# Design review: a minibinder for the NDUFAF3 assembly factor from Micromonas

The target is NADH dehydrogenase [ubiquinone] 1 alpha subcomplex assembly factor 3 (NDUFAF3) from Micromonas, a protein that helps assemble mitochondrial complex I. The sequence used here may be one domain of it.

Target sequence: MGAGGSSVIDTYTERGFVVGGVEHRGSVFLYQDMTLLWKVKDIAEVTQASLTAAHALRPPPDLLIVGCGARIGALPRETAEFFRDGETAVEVLDTPNAVATYNILVQEGRSVAAAMILPRTEG

The site poses a mixed chemical problem. Strand residues Tyr31, Met34, Leu36 and Leu37 offer a greasy surface, while a neighbouring helix presents small side chains, among them Ala49, Ser50, Thr52, Ala53 and Ala56. Charged residues surround this area: Asp33, Lys39, Arg58 and Asp85. A binder has to cover the greasy part without burying charge unpaired.

The starting design is a 67-residue helical minibinder.

Starting sequence: SEEQLQALFRRLFGVSLKEFRNDPEVANRVLGLKPEEAKALSEAEIEAKKKAFLDVLEDMAEAYFNQ

Backbone model:
Amino acid sequence: MGAGGSSVIDTYTERGFVVGGVEHRGSVFLYQDMTLLWKVKDIAEVTQASLTAAHALRPPPDLLIVGCGARIGALPRETAEFFRDGETAVEVLDTPNAVATYNILVQEGRSVAAAMILPRTEG
Amino acid sequence: SEEQLQALFRRLFGVSLKEFRNDPEVANRVLGLKPEEAKALSEAEIEAKKKAFLDVLEDMAEAYFNQ
């Protein structure tokens, strides 16, 4: 069970996410009970620097869900390689599916973090 | 503030910001650099990676603690 108490994502718009009843305007990074704003607008902008924080988390989550925006995309190859040898598996989904998956995993008590890019064209 | 960055850093990564700045083994581990990768990089390149990492964290810390 999550001692740090992960919060589900209540809802989202093209401008932000509501997590634990609190509105956050922008892309978000979720770890345990923390919701941090993430200055990434597009999957192509994801660099080692922007996701190194996810790789460096302690205790490491079992899974990082990456919501890549309104449409499915892929992490840049160098960034994906960065996670291959680590303790955290990475799953990339479009943001609507990433939110749904993250919420299910949180409710199951799984060890999961998320990096959610705004689904710019979906409200 | 520096205090806010220090608090967030420890909360996320389990080591202090001071250790990250001053202990190369801690820095390489946080940055995800294998020993061979770290040896292949110049000191300037490693410091650039540390700065890029901290710039991201500073933005997150400022937003988090000012909300």

Its helices 1 and 5 make most of the contacts. From helix 1, Leu12 and Phe13 reach the target's strands and small-residue helix; from helix 5, Phe53, Met60 and Tyr64 do similar work. Binder Lys34 and Asp59 form salt bridges with target Asp85 and Lys39. All structures and outcomes below are computed, not measured, so whether any of these designs binds is unknown.

## 1. p.Val30Ile

Val30, on binder helix 3, lightly meets target Thr52 and Ala56. This edit adds one carbon to a greasy side chain. The mutant scores about level with the starting design, which stays the running best. Ile30 sits more firmly against Ala56, but binder Arg29 now lies close to target Arg58. That like-charge proximity may offset the added greasy contact.

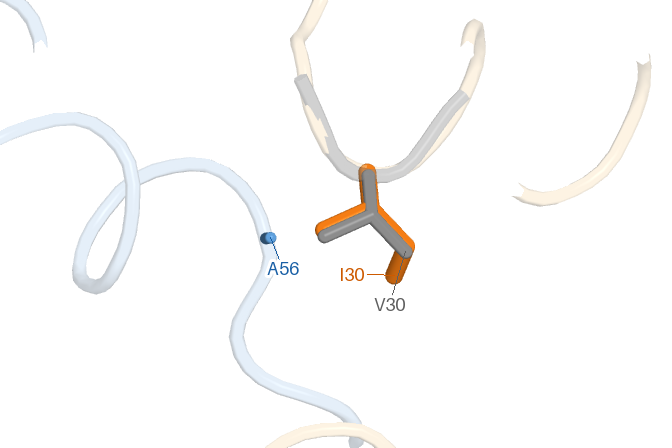
Close-up of p.Val30Ile beside target Ala56, with the old side chain in gray, the new one in orange and the target's residues in blue. Here and below, any dashes link polar atoms that lie close in one sampled model; some don't hold up in repeat predictions, and the text doesn't count them.

## 2. p.Ala44Glu

Ala44 is on helix 5 and has no lasting contact with the target. The edit replaces a small neutral side chain with a longer, negatively charged one. Predicted affinity is essentially unchanged, and the running best stays as it was. Glu44 finds no target partner either, which probably explains the flat result.

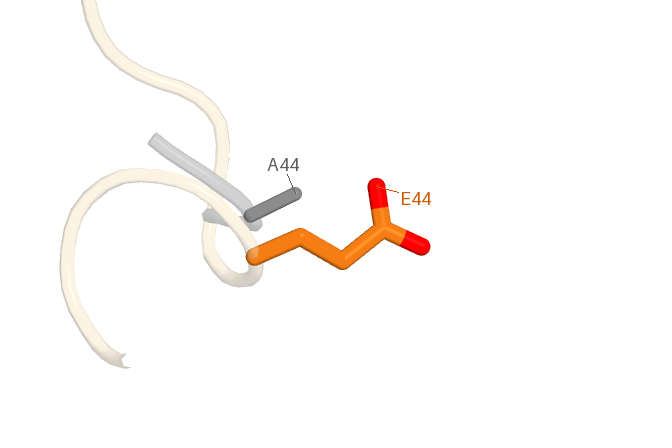
Close-up of p.Ala44Glu, with no target residue close enough to be drawn.

## 3. p.Leu12Val + p.Met60Trp

Leu12, in the middle of helix 1, lies against target Tyr31, Met34, Leu36 and Leu57, and shares a backbone-to-backbone hydrogen bond with Arg58. Met60, on helix 5, covers Leu36 and Trp38. One edit trims a greasy side chain and the other installs a large aromatic one. Together they leave the score about where it was, so neither is carried forward. Val12 keeps Tyr31, Met34 and the backbone bond but gives up Leu36 and Leu57. Trp60 reaches Phe29, Leu36, Ala53 and Leu57. The larger ring may make up for the smaller valine, though the pair cannot be separated.

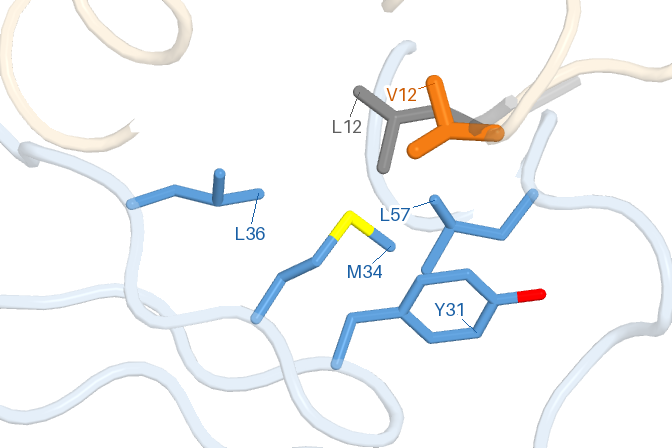
Close-up of p.Leu12Val with target Tyr31, Met34, Leu36 and Leu57.

## 4. p.Leu12Gly + p.Leu57Glu

Leu12 has the same broad greasy contact as before, and Leu57, on helix 5, only grazes target Ala53. The edits remove the first side chain altogether and put a negative charge in place of the second. The modelled interface deteriorates, and the running best is kept. Gly12 retains only the backbone bond to Arg58, Glu57 still just grazes Ala53, and binder Phe53 loses its hold on Ala53. Losing the greasy side chain at position 12 is a plausible cause, but the charge at position 57 could contribute.

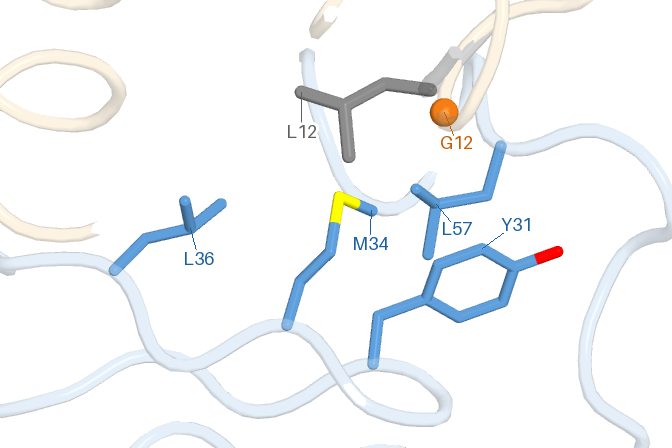
Close-up of p.Leu12Gly with target Tyr31, Met34, Leu36 and Leu57.

## 5. p.Val56His

Val56, on helix 5, rests on target Ala49. The edit exchanges a compact greasy side chain for a larger, polar aromatic one. The mutant is superior by the score and becomes the running best, so His56 is carried forward. The contacts do not obviously account for this: His56 touches Ala49 only lightly, and the salt bridge between binder Asp59 and target Lys39 is gone. In return, Met60 gains a backbone-to-backbone hydrogen bond with Leu37. A polar side chain may simply suit this thinly covered spot better.

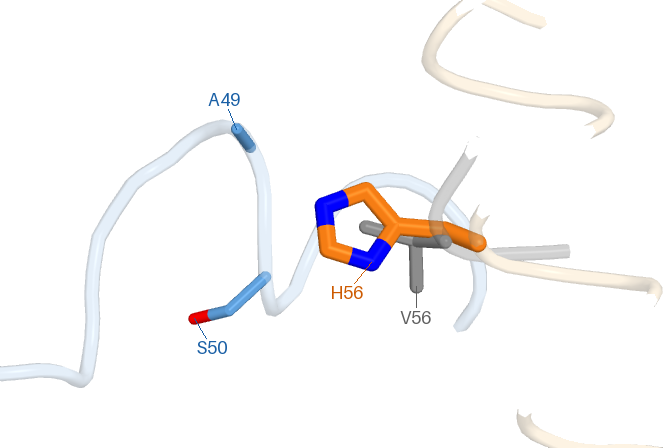
Close-up of p.Val56His with target Ala49 and Ser50.

## 6. p.Leu12Asn + p.Phe13Leu

Both residues are on helix 1. Leu12 keeps its greasy contacts and its backbone bond to Arg58, while Phe13 fills the space by target Ala53, Ala56 and Leu57. The edits make the first position polar and the second smaller and non-aromatic. Predicted affinity decreases sharply, and the running best stands. The model no longer places the binder reliably, so no new contacts can be read. Putting a polar group on a greasy surface and losing an aromatic ring could both hurt, and their shares are unknown.

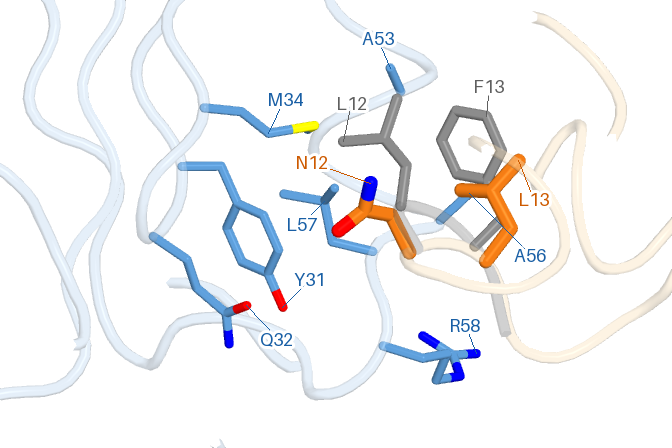
Close-up of p.Leu12Asn and p.Phe13Leu with target Tyr31, Gln32, Met34, Ala53, Ala56, Leu57 and Arg58.

## 7. p.Met60Phe

In the running best, Met60 covers target Phe29, Leu36 and Leu37 and has the backbone bond to Leu37. The edit swaps a flexible greasy side chain for a rigid aromatic one. The modelled interaction becomes far weaker, and Met60 stays. Phe60 still touches those three residues and adds Trp38, but the backbone bond disappears. The contact list alone does not explain so large a drop; the rigid ring may fit less well than flexible methionine.

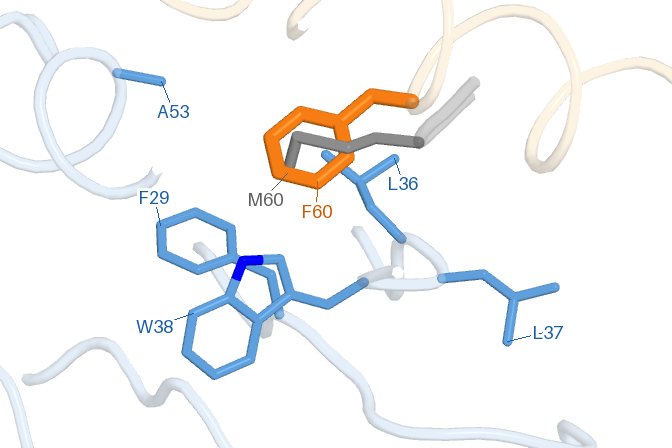
Close-up of p.Met60Phe with target Phe29, Leu36, Leu37, Trp38 and Ala53.

## 8. p.Val30Ile

The helix 3 edit returns, now alongside His56. Val30 again lightly meets target Thr52 and Ala56. The score barely moves, and Val30 is retained. Ile30 settles on Ala56 as it did before, while the hydrogen bond from binder Gln67 to target His24 is lost. One extra carbon appears to add too little to matter.

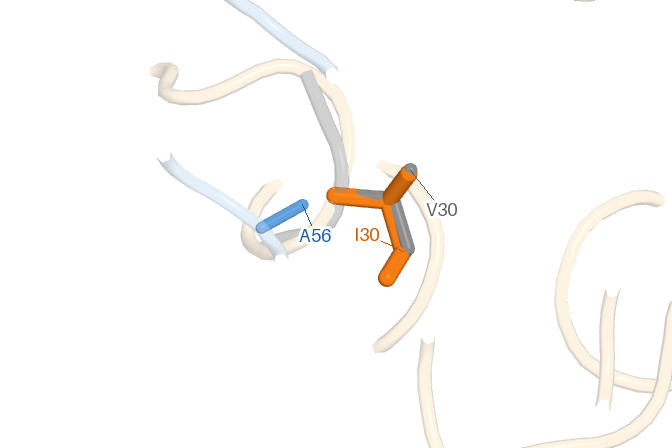
Close-up of p.Val30Ile beside target Ala56, in the design carrying His56.

## 9. p.Arg11Trp + p.Ala63Asp

Arg11, on helix 1, pairs its charge with target Asp33 and lies along Met34. Ala63, on helix 5, sits against Leu37. The edits trade a positive charge for a large aromatic ring and a small greasy residue for a negative one. By the score this mutant is inferior, and the running best is unchanged. Trp11 touches Tyr31, Gln32 and Met34 but cannot pair with Asp33. Asp63 has no lasting target contact, and Leu12 loses Met34 and Leu36. The missing charge pair and the new acid near a greasy patch are both reasonable suspects.

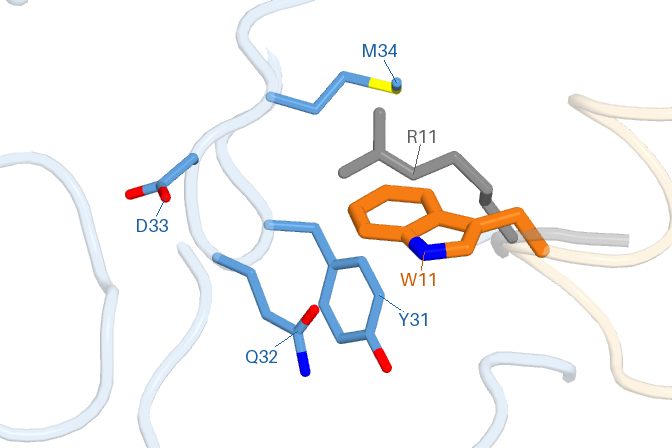
Close-up of p.Arg11Trp with target Tyr31, Gln32, Asp33 and Met34.

## 10. p.His56Gln + p.Phe65Tyr

His56 lightly touches target Ala49, and Phe65, also on helix 5, has no lasting target contact. The edits replace one polar side chain with another and add a hydroxyl to an aromatic ring. The modelled interface improves, and both edits enter the running best. Gln56 brushes Ser50 as well as Ala49, while Tyr65 remains without a target partner. The slightly wider polar contact may help, but the gain cannot be assigned to either edit.

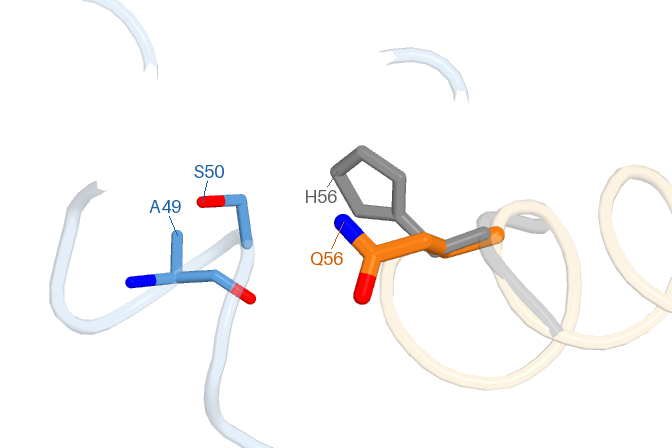
Close-up of p.His56Gln with target Ala49 and Ser50.

## 11. p.Val30Ile

The same edit is now made with Gln56 and Tyr65 in place. Val30 has its usual light contact with target Thr52 and Ala56. Once more the mutant and the running best are nearly indistinguishable, and Val30 remains. Ile30 again lies more fully on Ala56. The modest gain in greasy contact does not appear to be limiting here.

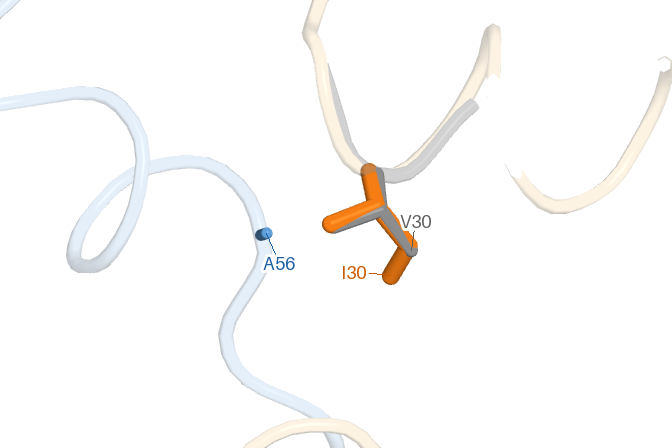
Close-up of p.Val30Ile beside target Ala56, in the design carrying Gln56 and Tyr65.

## 12. p.Lys39Glu

Lys39 of the binder, on helix 4, has no lasting target contact; it should not be confused with the target's own Lys39. The edit reverses its charge. Predicted affinity holds steady, and the running best is kept. Glu39 gains no contact, consistent with a position too remote for its charge to count for much.

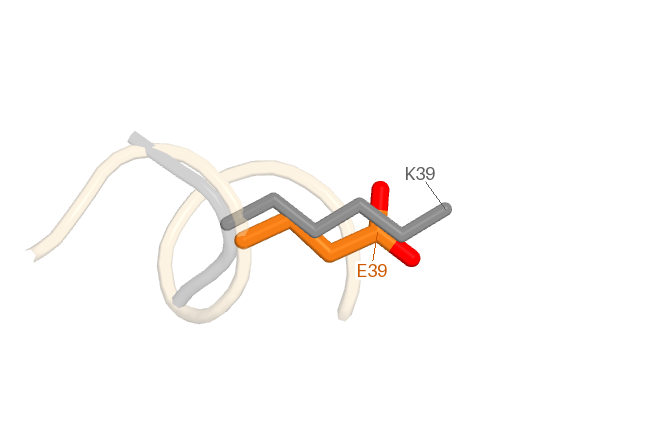
Close-up of p.Lys39Glu on the binder, with no target residue close enough to be drawn.

## 13. p.Leu31Phe + p.Phe53Trp

Leu31, on helix 3, grazes target Thr52 and Phe82. Phe53, on helix 5, sits on Thr52 and Ala53. Both edits enlarge the side chain. The modelled interface deteriorates badly, and neither edit is kept. Phe31 only brushes Gln48, His55 and Phe82, Trp53 keeps Thr52 but loses Ala53, and the backbone of binder Arg29 gains a hydrogen bond to His55. Extra bulk against a helix of small side chains may be poorly accommodated, with the blame unassigned between the two.

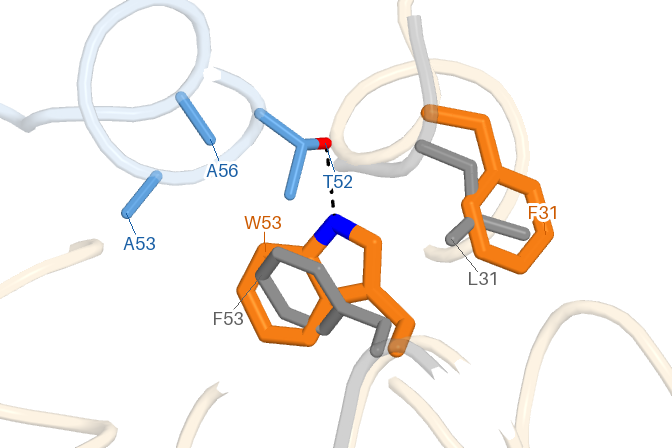
Close-up of p.Phe53Trp and p.Leu31Phe with target Thr52, Ala53 and Ala56.

## 14. p.Leu31His + p.Met60Tyr

Leu31 again grazes target Thr52 and Phe82, while Met60 covers Phe29, Leu36 and Leu37 and holds the backbone bond to Leu37. The edits make position 31 polar and position 60 aromatic with a hydroxyl. The score falls a long way, leaving the running best in place. His31 has the same light contacts as leucine. Tyr60 touches Leu36, Leu37 and Trp38 but loses Phe29 and the backbone bond. The rigid, partly polar ring may suit this greasy spot poorly, though His31 could also contribute.

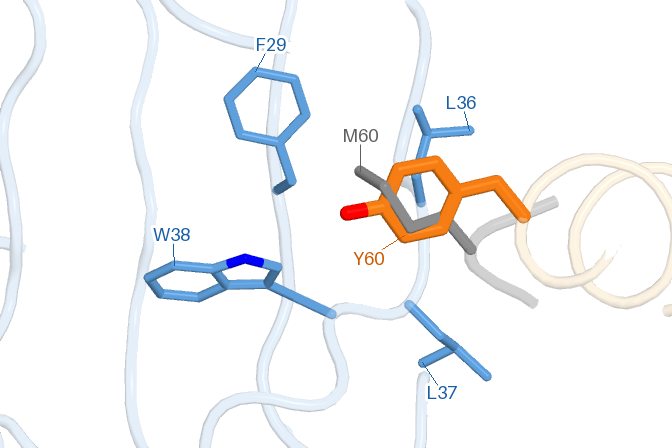
Close-up of p.Met60Tyr with target Phe29, Leu36, Leu37 and Trp38.

## 15. p.Met60Phe

This edit recurs in the design with Gln56 and Tyr65. Met60 still covers target Phe29, Leu36 and Leu37 and has its backbone bond to Leu37. The predicted loss is again large, and methionine stays. Phe60 keeps all three neighbours and adds Trp38 and Ala53, without the backbone bond. Gln56 even gains a side-chain hydrogen bond to the backbone of Ser50. More contacts do not mean a better score here; a poorer fit of the rigid ring remains a tentative explanation.

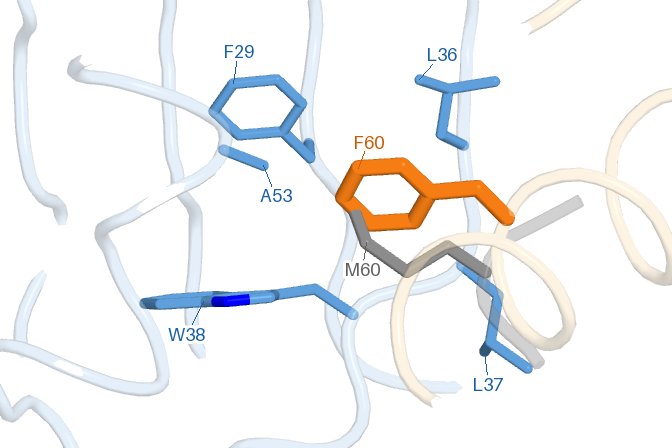
Close-up of p.Met60Phe with target Phe29, Leu36, Leu37, Trp38 and Ala53, in the design carrying Gln56 and Tyr65.

## 16. p.Leu12Met

Leu12 now lies on target Met34, Leu36 and Leu57, with its backbone bond to Arg58 intact. The edit substitutes a longer, more flexible greasy side chain. There is no meaningful change in the score, and Leu12 stays. Met12 preserves all of those contacts and adds Phe29. Its similar greasy character probably explains why the swap is tolerated.

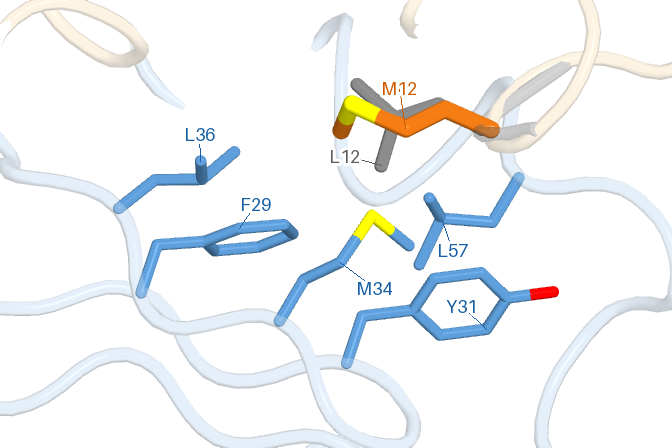
Close-up of p.Leu12Met with target Phe29, Tyr31, Met34, Leu36 and Leu57.

## 17. p.Leu57Val

Leu57, on helix 5, has no lasting target contact in the running best. The edit shortens it while keeping it greasy. The mutant ranks ahead, with a plain gain in predicted affinity, and Val57 is carried forward. Val57 makes no lasting target contact either, and Met60 loses both its backbone bond and its side-chain contact with Leu37. The listed contacts therefore do not explain the improvement.

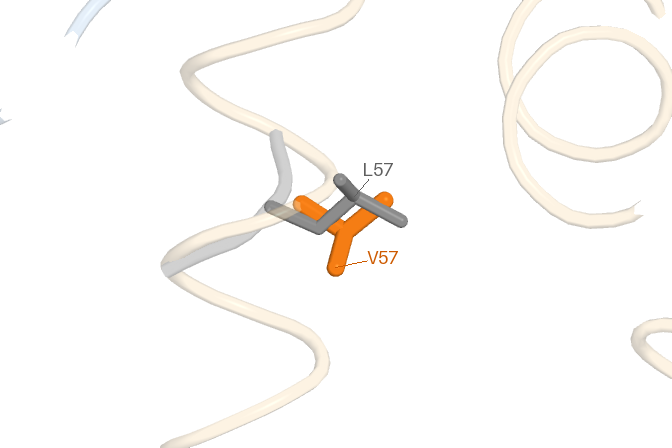
Close-up of p.Leu57Val, with no target residue close enough to be drawn.

## The overall best

The last mutant is the best overall, and its predicted advantage over the starting design is large. It differs from the start by p.Val56Gln + p.Leu57Val + p.Phe65Tyr.

Final sequence: SEEQLQALFRRLFGVSLKEFRNDPEVANRVLGLKPEEAKALSEAEIEAKKKAFLDQVEDMAEAYYNQ

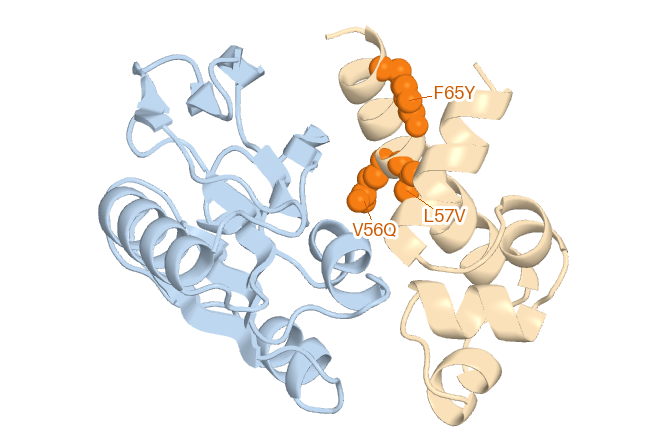
The whole final complex, with the target in pale blue, the binder in pale orange and the side chains that differ from the start as orange spheres.

## What this target wants from a binder

The predictions favor a greasy core on helices 1 and 5. Position 12 wants a greasy side chain facing target Tyr31, Met34, Leu36 and Leu57: leucine and methionine score alike, and valine is tolerated alongside Trp60. Glycine and asparagine appear only in losing pairs, so the case against them is suggestive. Phe13 and Phe53 fill the space by the small-residue helix and are best kept, though their replacements were also never judged alone.

Position 60 gives the clearest warning. Methionine is favored, and phenylalanine alone is far worse in two backgrounds. Tyrosine falls in a losing pair, while tryptophan was neutral beside Val12 in the starting design, so the penalty may depend on context.

Position 56, near Ala49 and Ser50, favors a polar side chain: histidine alone beats valine, and glutamine does better still when joined by Tyr65. At position 57, valine beats leucine without a contact to explain it.

Around the rim, charge should match charge. Arg11 faces target Asp33, Lys34 faces Asp85 and Asp59 faces Lys39. Only Arg11 was altered, in a losing pair, so keeping these charges is sensible rather than proven. An acid at position 63, near Leu37, is also best avoided, with the same doubt. Positions 30, 39 and 44 offer little predicted return from the edits seen here.